Substitutions in a minibinder against glutathione peroxidase

The binder covers a surface of glutathione peroxidase made mostly of loops, with helices and a strand at one edge. Exposed aromatic side chains lie among polar and charged groups. The 71-residue binder meets them with two helices, the loop between them and its N-terminal loop. All structures and outcomes here come from computation, and none has been measured.

Target sequence: MAIHEHDCRTHRGEPFNLQALKGQVLLIVNVASRCGYTPQLRELERLYGRYRDRGFTVLAFPCNQFARQAPESALDFCAMSSSQYGVTFPIMQKVKVNGSQAHPLFKELKQHAPGVLGTTLIKWNFTKFLVGRDGRVIRRFAPGEGRDVLALALEEALDET

Starting binder, the initial lead: DWYNPPITRKAIPETKVGIAQLQAKLAALRNGTDDGENPDEGYTIAEVEQFIPTQKEFLADLRVQLRRLLQ

This is the structural model for those sequences.
Amino acid sequence: MAIHEHDCRTHRGEPFNLQALKGQVLLIVNVASRCGYTPQLRELERLYGRYRDRGFTVLAFPCNQFARQAPESALDFCAMSSSQYGVTFPIMQKVKVNGSQAHPLFKELKQHAPGVLGTTLIKWNFTKFLVGRDGRVIRRFAPGEGRDVLALALEEALDET
Amino acid sequence: DWYNPPITRKAIPETKVGIAQLQAKLAALRNGTDDGENPDEGYTIAEVEQFIPTQKEFLADLRVQLRRLLQ
Repeated sequence: MAIHEHDCRTHRGEPFNLQALKGQVLLIVNVASRCGYTPQLRELERLYGRYRDRGFTVLAFPCNQFARQAPESALDFCAMSSSQYGVTFPIMQKVKVNGSQAHPLFKELKQHAPGVLGTTLIKWNFTKFLVGRDGRVIRRFAPGEGRDVLALALEEALDET
Repeated sequence: DWYNPPITRKAIPETKVGIAQLQAKLAALRNGTDDGENPDEGYTIAEVEQFIPTQKEFLADLRVQLRRLLQ
């Protein structure tokens, strides 16, 4: 399936129109509220602010599968991310990213940008998938990969028209 | 960078907690004592058996990265 054809919902449970994002570069991220990496929400907002006018969107999906570090509702996650980290990019529905009940979007992302050692499993919170303007999954970024590495890949994807 | 020694140091014990939670889940599933109290963890035995080594691999990655950052 193409990335834009998945049924995704906002933090309020309302249908989110992925089809409207065709032509934009997407960064799709599983996020948490109680993680050492949670301050990355601020850095993701800075990245969003820098590149949004060039056709860039971040889609952040709360996920509780890693050390139960996102136990709250997606609605409460959205409120926290806005008030504490100034997030303005879309906060989406809470999802599973691994296992048979993983959201189909994440199953497709993992299939097209697998990890290094023979497993497609997402290893931790703040794993990122870069998706090109045409919906092609470009690559996966580990939570600890540097912002400059991500920004360089993002610049290249934005220049592909 | 959003990857520095304090963040990496904090992520190590958090990952250990996650491994311990998965190990407890696996034991409860195998013994028939799982109560389903963590709804986001409705996993099968086979799934948890895959998740544990993945989390251990991430823990090892963190330790390598911390040593590199402290050089």

What do the loop substitutions D1H and G42D do? Result: The variant ranks higher and becomes the current lead. D42 forms a salt bridge with target K96, which glycine only grazed, while H1 has no stable contact. The charge pair plausibly helps, though neither substitution is tested alone.

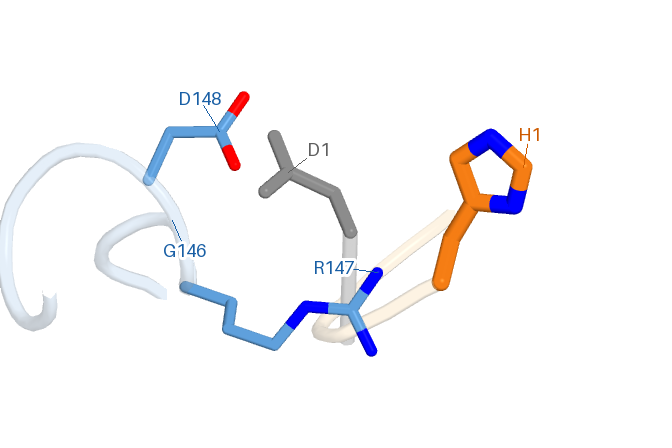
D1H near target G146, R147 and D148, with the old side chain gray, the new one orange and target residues blue. Here and below, any dashes link polar atoms that lie close in one sampled model; the text counts only contacts that most of the models share.

How do T15I in helix 1 and Q50H in helix 2 fare? Result: The ranking is about level, so the lead stays. Position 15 still rests on target W124 and position 50 on target L121, suggesting that neither new side chain adds much.

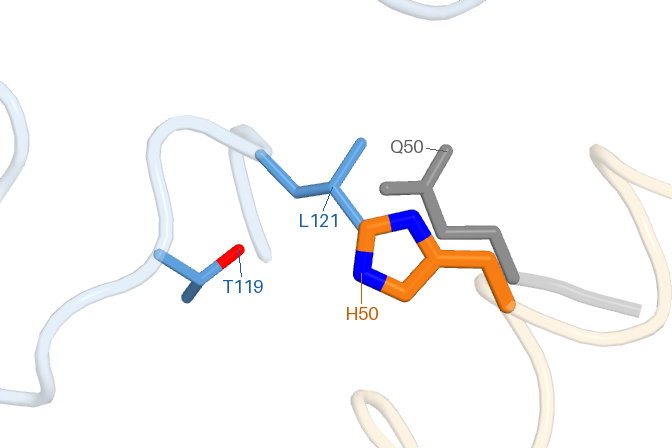
Q50H beside target T119 and L121.

What follows from E14Q in helix 1 and F58L in helix 2? Result: This variant ranks far lower. Q14 keeps the hydrogen bond to the target G36 backbone but loses that to Q69. Where F58 lay against target K123, W124 and P143, the smaller leucine reaches only W124. Either loss could matter.

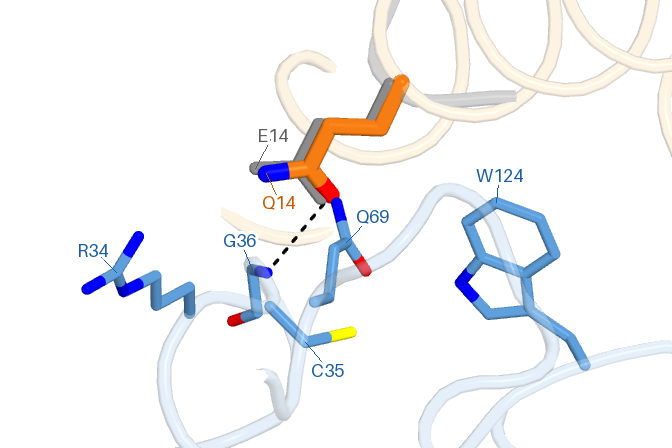
E14Q with target C35, G36 and Q69.

What about the loop substitutions W2F and D40Y? Result: They rank far lower, and the binder cannot be placed reliably. In the lead, W2 nestles among target Q40, E43, L44, K128, R147 and L150, while D40 hydrogen-bonds to target N64 and pairs with K94. Tyrosine lacks that charge, but the new contacts are unknown.

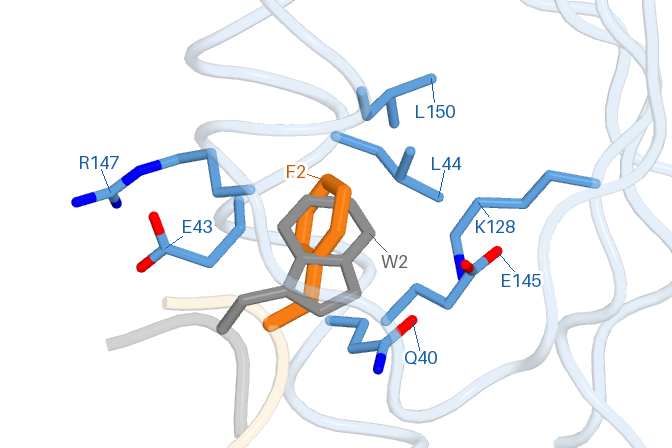
W2F with target Q40, L44, R147 and L150.

How does E14D fare with D61R in helix 2? Result: It ranks far lower, and the binder shifts. The shorter D14 loses the hydrogen bonds to target G36 and Q69, and R61 gives up the salt bridge to target K123. Insufficient reach and like-charge repulsion are both plausible causes.

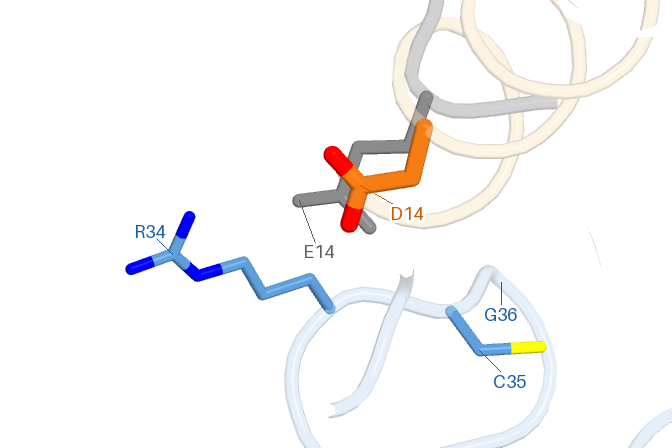
E14D near target R34, C35 and G36, with the old binder laid onto the new pose.

What happens when W2F accompanies A11V in helix 1? Result: The pair ranks higher and is carried forward. F2 covers less of the target than tryptophan did, while V11 adds target G36 to its contact with Y37, perhaps filling spare room. Since phenylalanine is tolerated here, D40Y becomes the likelier cause of the earlier drop.

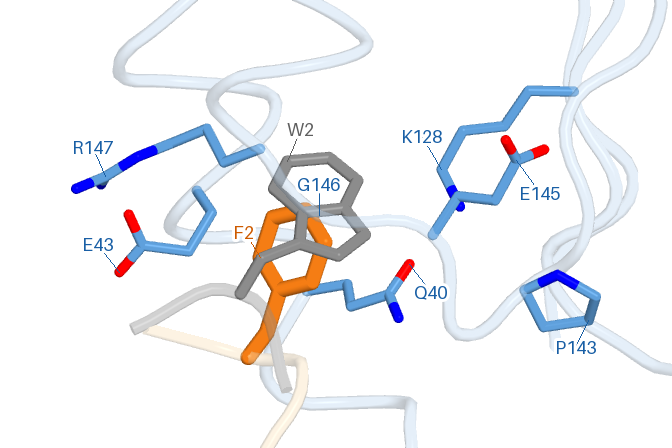
W2F beside target Q40, E43 and R147.

Where do K10Y in helix 1 and F58V place the design? Result: Far lower, with no dependable binding position. In the lead, K10 touches target G36 and F58 spans target K123, W124 and P143. Valine may be too small to replace the ring, as with leucine, though K10Y could contribute.

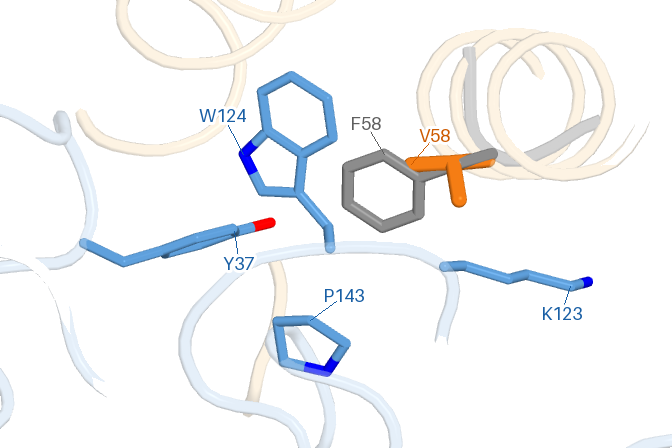
F58V laid onto the earlier design's pose, with target Y37, K123, W124 and P143.

What comes of Y3R in the N-terminal loop and E47K in helix 2? Result: The variant ranks lower. Position 3 trades target G144 and E145 for G146. K47 loses glutamate's hydrogen bonds to the backbone and side chain of target S100, probably because lysine cannot serve as an acceptor.

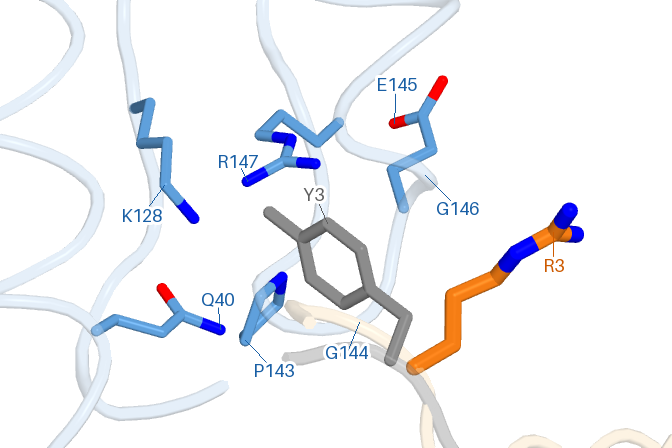
Y3R near target G144, E145 and G146.

How do the neighbouring substitutions E14W and T15F compare with the current lead? Result: They rank lower. Both rings touch target W124, but position 14 no longer hydrogen-bonds to target G36 or Q69. Aromatic packing seems a poor exchange for those bonds.

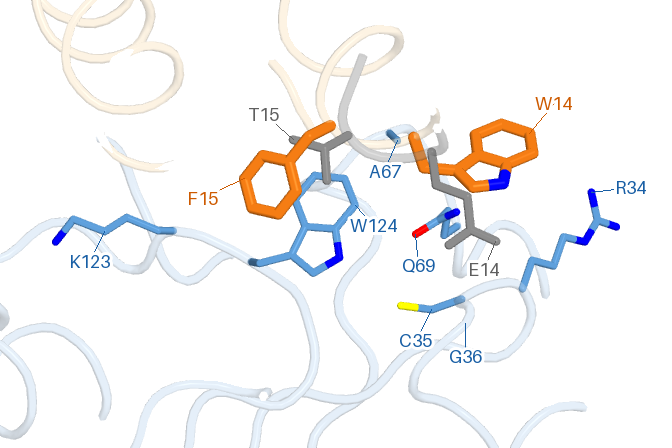
E14W and T15F with target G36, Q69 and W124.

What is the effect of Y3A with T54A in helix 2? Result: The variant ranks higher and takes over as the current lead. A3 keeps target G144 but drops E145, and A54 keeps target L121 but drops K123. Binder F2 now reaches target L44, so trimming may let it settle better, though neither alanine can be credited separately.

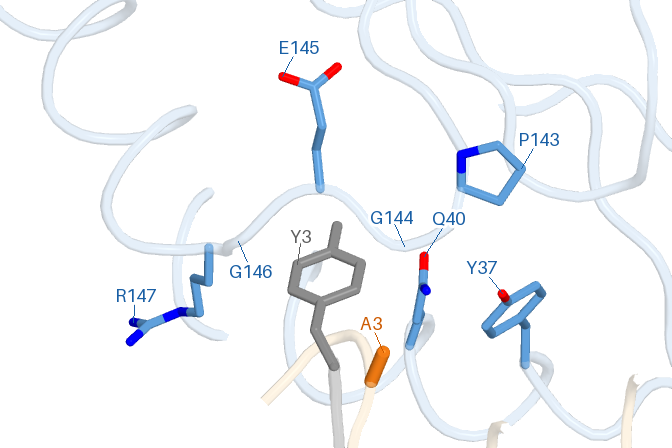
Y3A beside target P143, G144 and E145.

What do V11K and the loop substitution E41K produce? Result: A far lower ranking, without a trustworthy pose. V11 had fitted against target G36 and Y37, and E41 had paired with target R68. Lysines would presumably put charge into a snug contact and set like charges together.

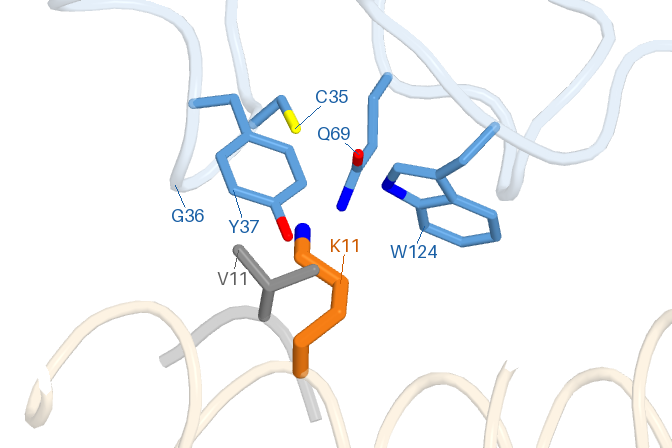
V11K with target G36, Y37 and W124.

How does G18Y in helix 1 fare with D61Y? Result: It ranks about the same and is not kept. Unlike glycine, Y18 lies against target Q65, F66, A67 and W124 and hydrogen-bonds to the backbone of target Q65. Y61 forfeits the salt bridge to target K123, so gain and loss may cancel.

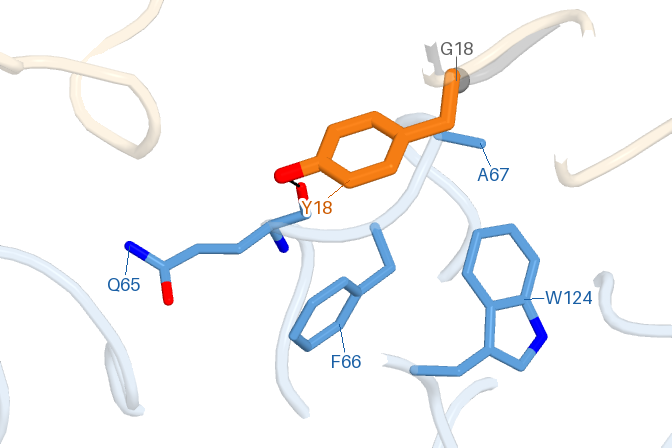
G18Y among target Q65, F66, A67 and W124.

What about Q21L in helix 1 and L62Y in helix 2? Result: The design ranks lower. L21 retains target A67 and R68, and Y62 gains packing against target Y37, which does not explain the decline. The cost may lie at binder F2, which loses target L44, K128 and its backbone hydrogen bond to Q40.

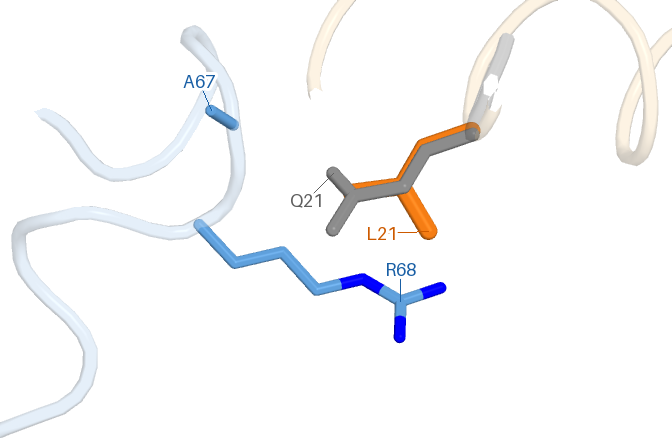
Q21L beside target A67 and R68.

Where do E14L and A54W rank? Result: Far lower than the current lead. W54 spreads from target L121 onto T119 and K123, but L14 cannot make the side-chain hydrogen bonds to target G36 and Q69. That loss is a plausible cause, although the tryptophan's bulk may also count.

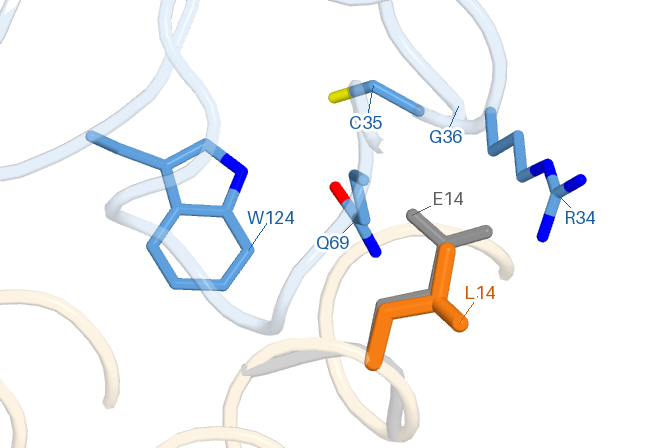
E14L with target C35, G36 and Q69.

What happens with V11F and D40Y? Result: The variant ranks far lower. F11 adds target C35 and W124, while binder E14 loses its hold on target C35 and G36, suggesting crowding. Y40 abandons target N64 and K94 for A67, so two polar attachments are disturbed together.

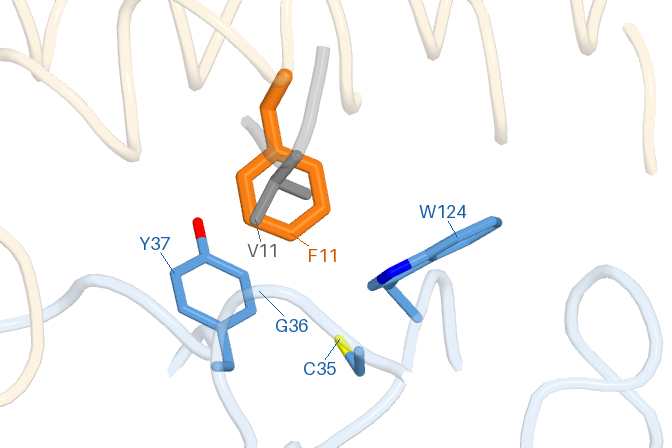
V11F among target C35, G36, Y37 and W124.

How does E14Q do alongside T15V? Result: The ranking hardly moves, and the lead stands. Q14 hydrogen-bonds to both target G36 and Q69, and V15 still meets target W124. Charge at position 14 thus seems dispensable, which points to F58L in the earlier E14Q variant.

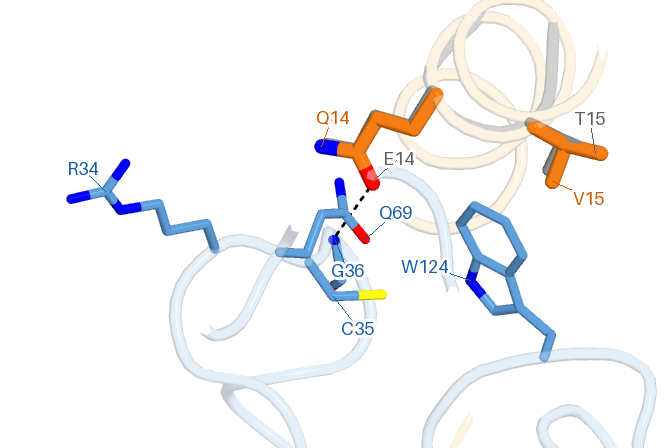
E14Q and T15V with target G36, Q69 and W124.

What follows from E14N and E47L? Result: The pair ranks far lower. N14 keeps the hydrogen bonds to target G36 and Q69 but leaves C35. L47 touches target N98 and G99 without bonding to S100, and the binder's middle loop loses hydrogen bonds to target N64, Q65 and K96. Together with E47K, this suggests position 47 needs an acceptor.

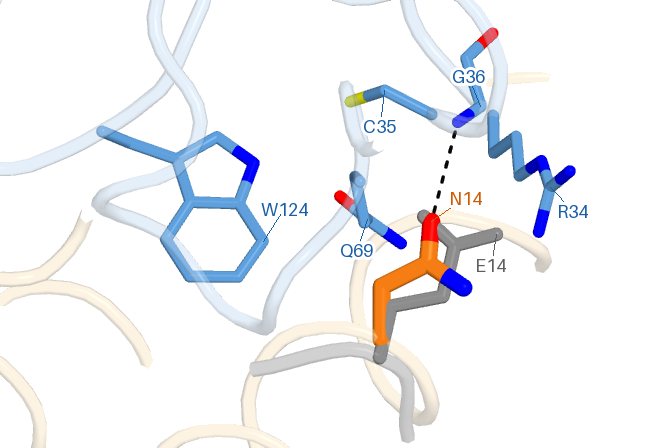
E14N near target C35, G36 and Q69.

How do F2N and D40H fare? Result: They rank lower. N2 hydrogen-bonds to target Q40 and the E145 backbone but gives up the ring's packing, including target L44 and L150. H40 touches target K94 without the salt bridge or the bond to N64. Either change could be responsible.

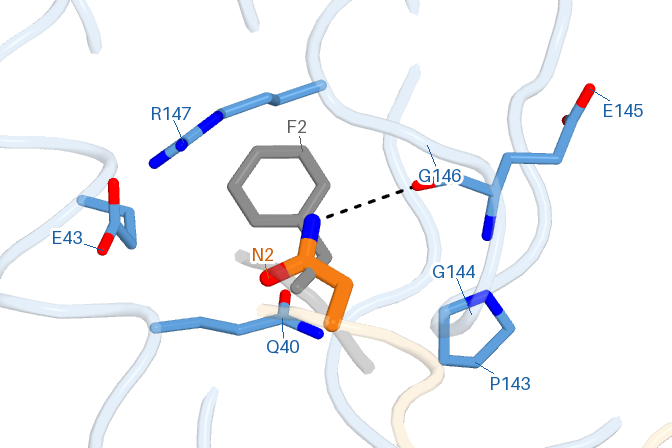
F2N beside target Q40, G144 and E145.

What do F2W and Q21D do? Result: The variant ranks about even with the current lead and is not adopted. W2 adds target L47 and a hydrogen bond to the E145 backbone, while the shorter D21 largely withdraws from target A67 and R68. The effects may offset each other, or both may be small.

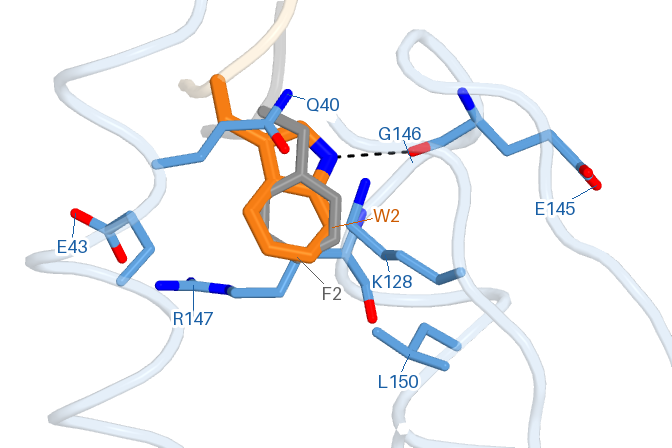
F2W with target Q40, E145, R147 and L150.

The best design overall carries D1H, W2F, Y3A, A11V, G42D and T54A. It ranks far higher than the start, and its interface is predicted with confidence.

Final sequence: HFANPPITRKVIPETKVGIAQLQAKLAALRNGTDDGENPDEDYTIAEVEQFIPAQKEFLADLRVQLRRLLQ

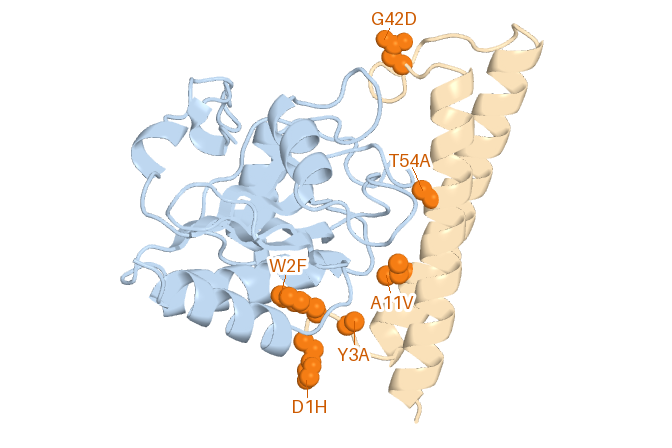
The final complex, with the target pale blue, the binder pale orange and side chains that differ from the start as orange spheres.

The predictions favor an aromatic ring at binder position 2, against target L44 and L150, and phenylalanine at 58, against target W124 and P143. Compact side chains suit the packing elsewhere: valine at 11 and alanine at 3 and 54. Position 15 accepts threonine, valine or isoleucine.

The favored polar groups are glutamate or glutamine at 14 for target G36 and Q69, aspartate at 40 for target N64 and K94, and glutamate at 47 for target S100. Acids at 41, 57 and 61 complement target R68 and K123. The case for D42 is less certain, since its salt bridge is absent from the final interface.

Because substitutions come in pairs, the cautions are inferences. The predictions argue against positive charge at 41, 47 or 61, short or nonpolar side chains at 14, bulk or charge at 11, rings at 40, and loss of the ring at 2 or 58. Extra packing generally does not repay the loss of a well-placed hydrogen bond or salt bridge.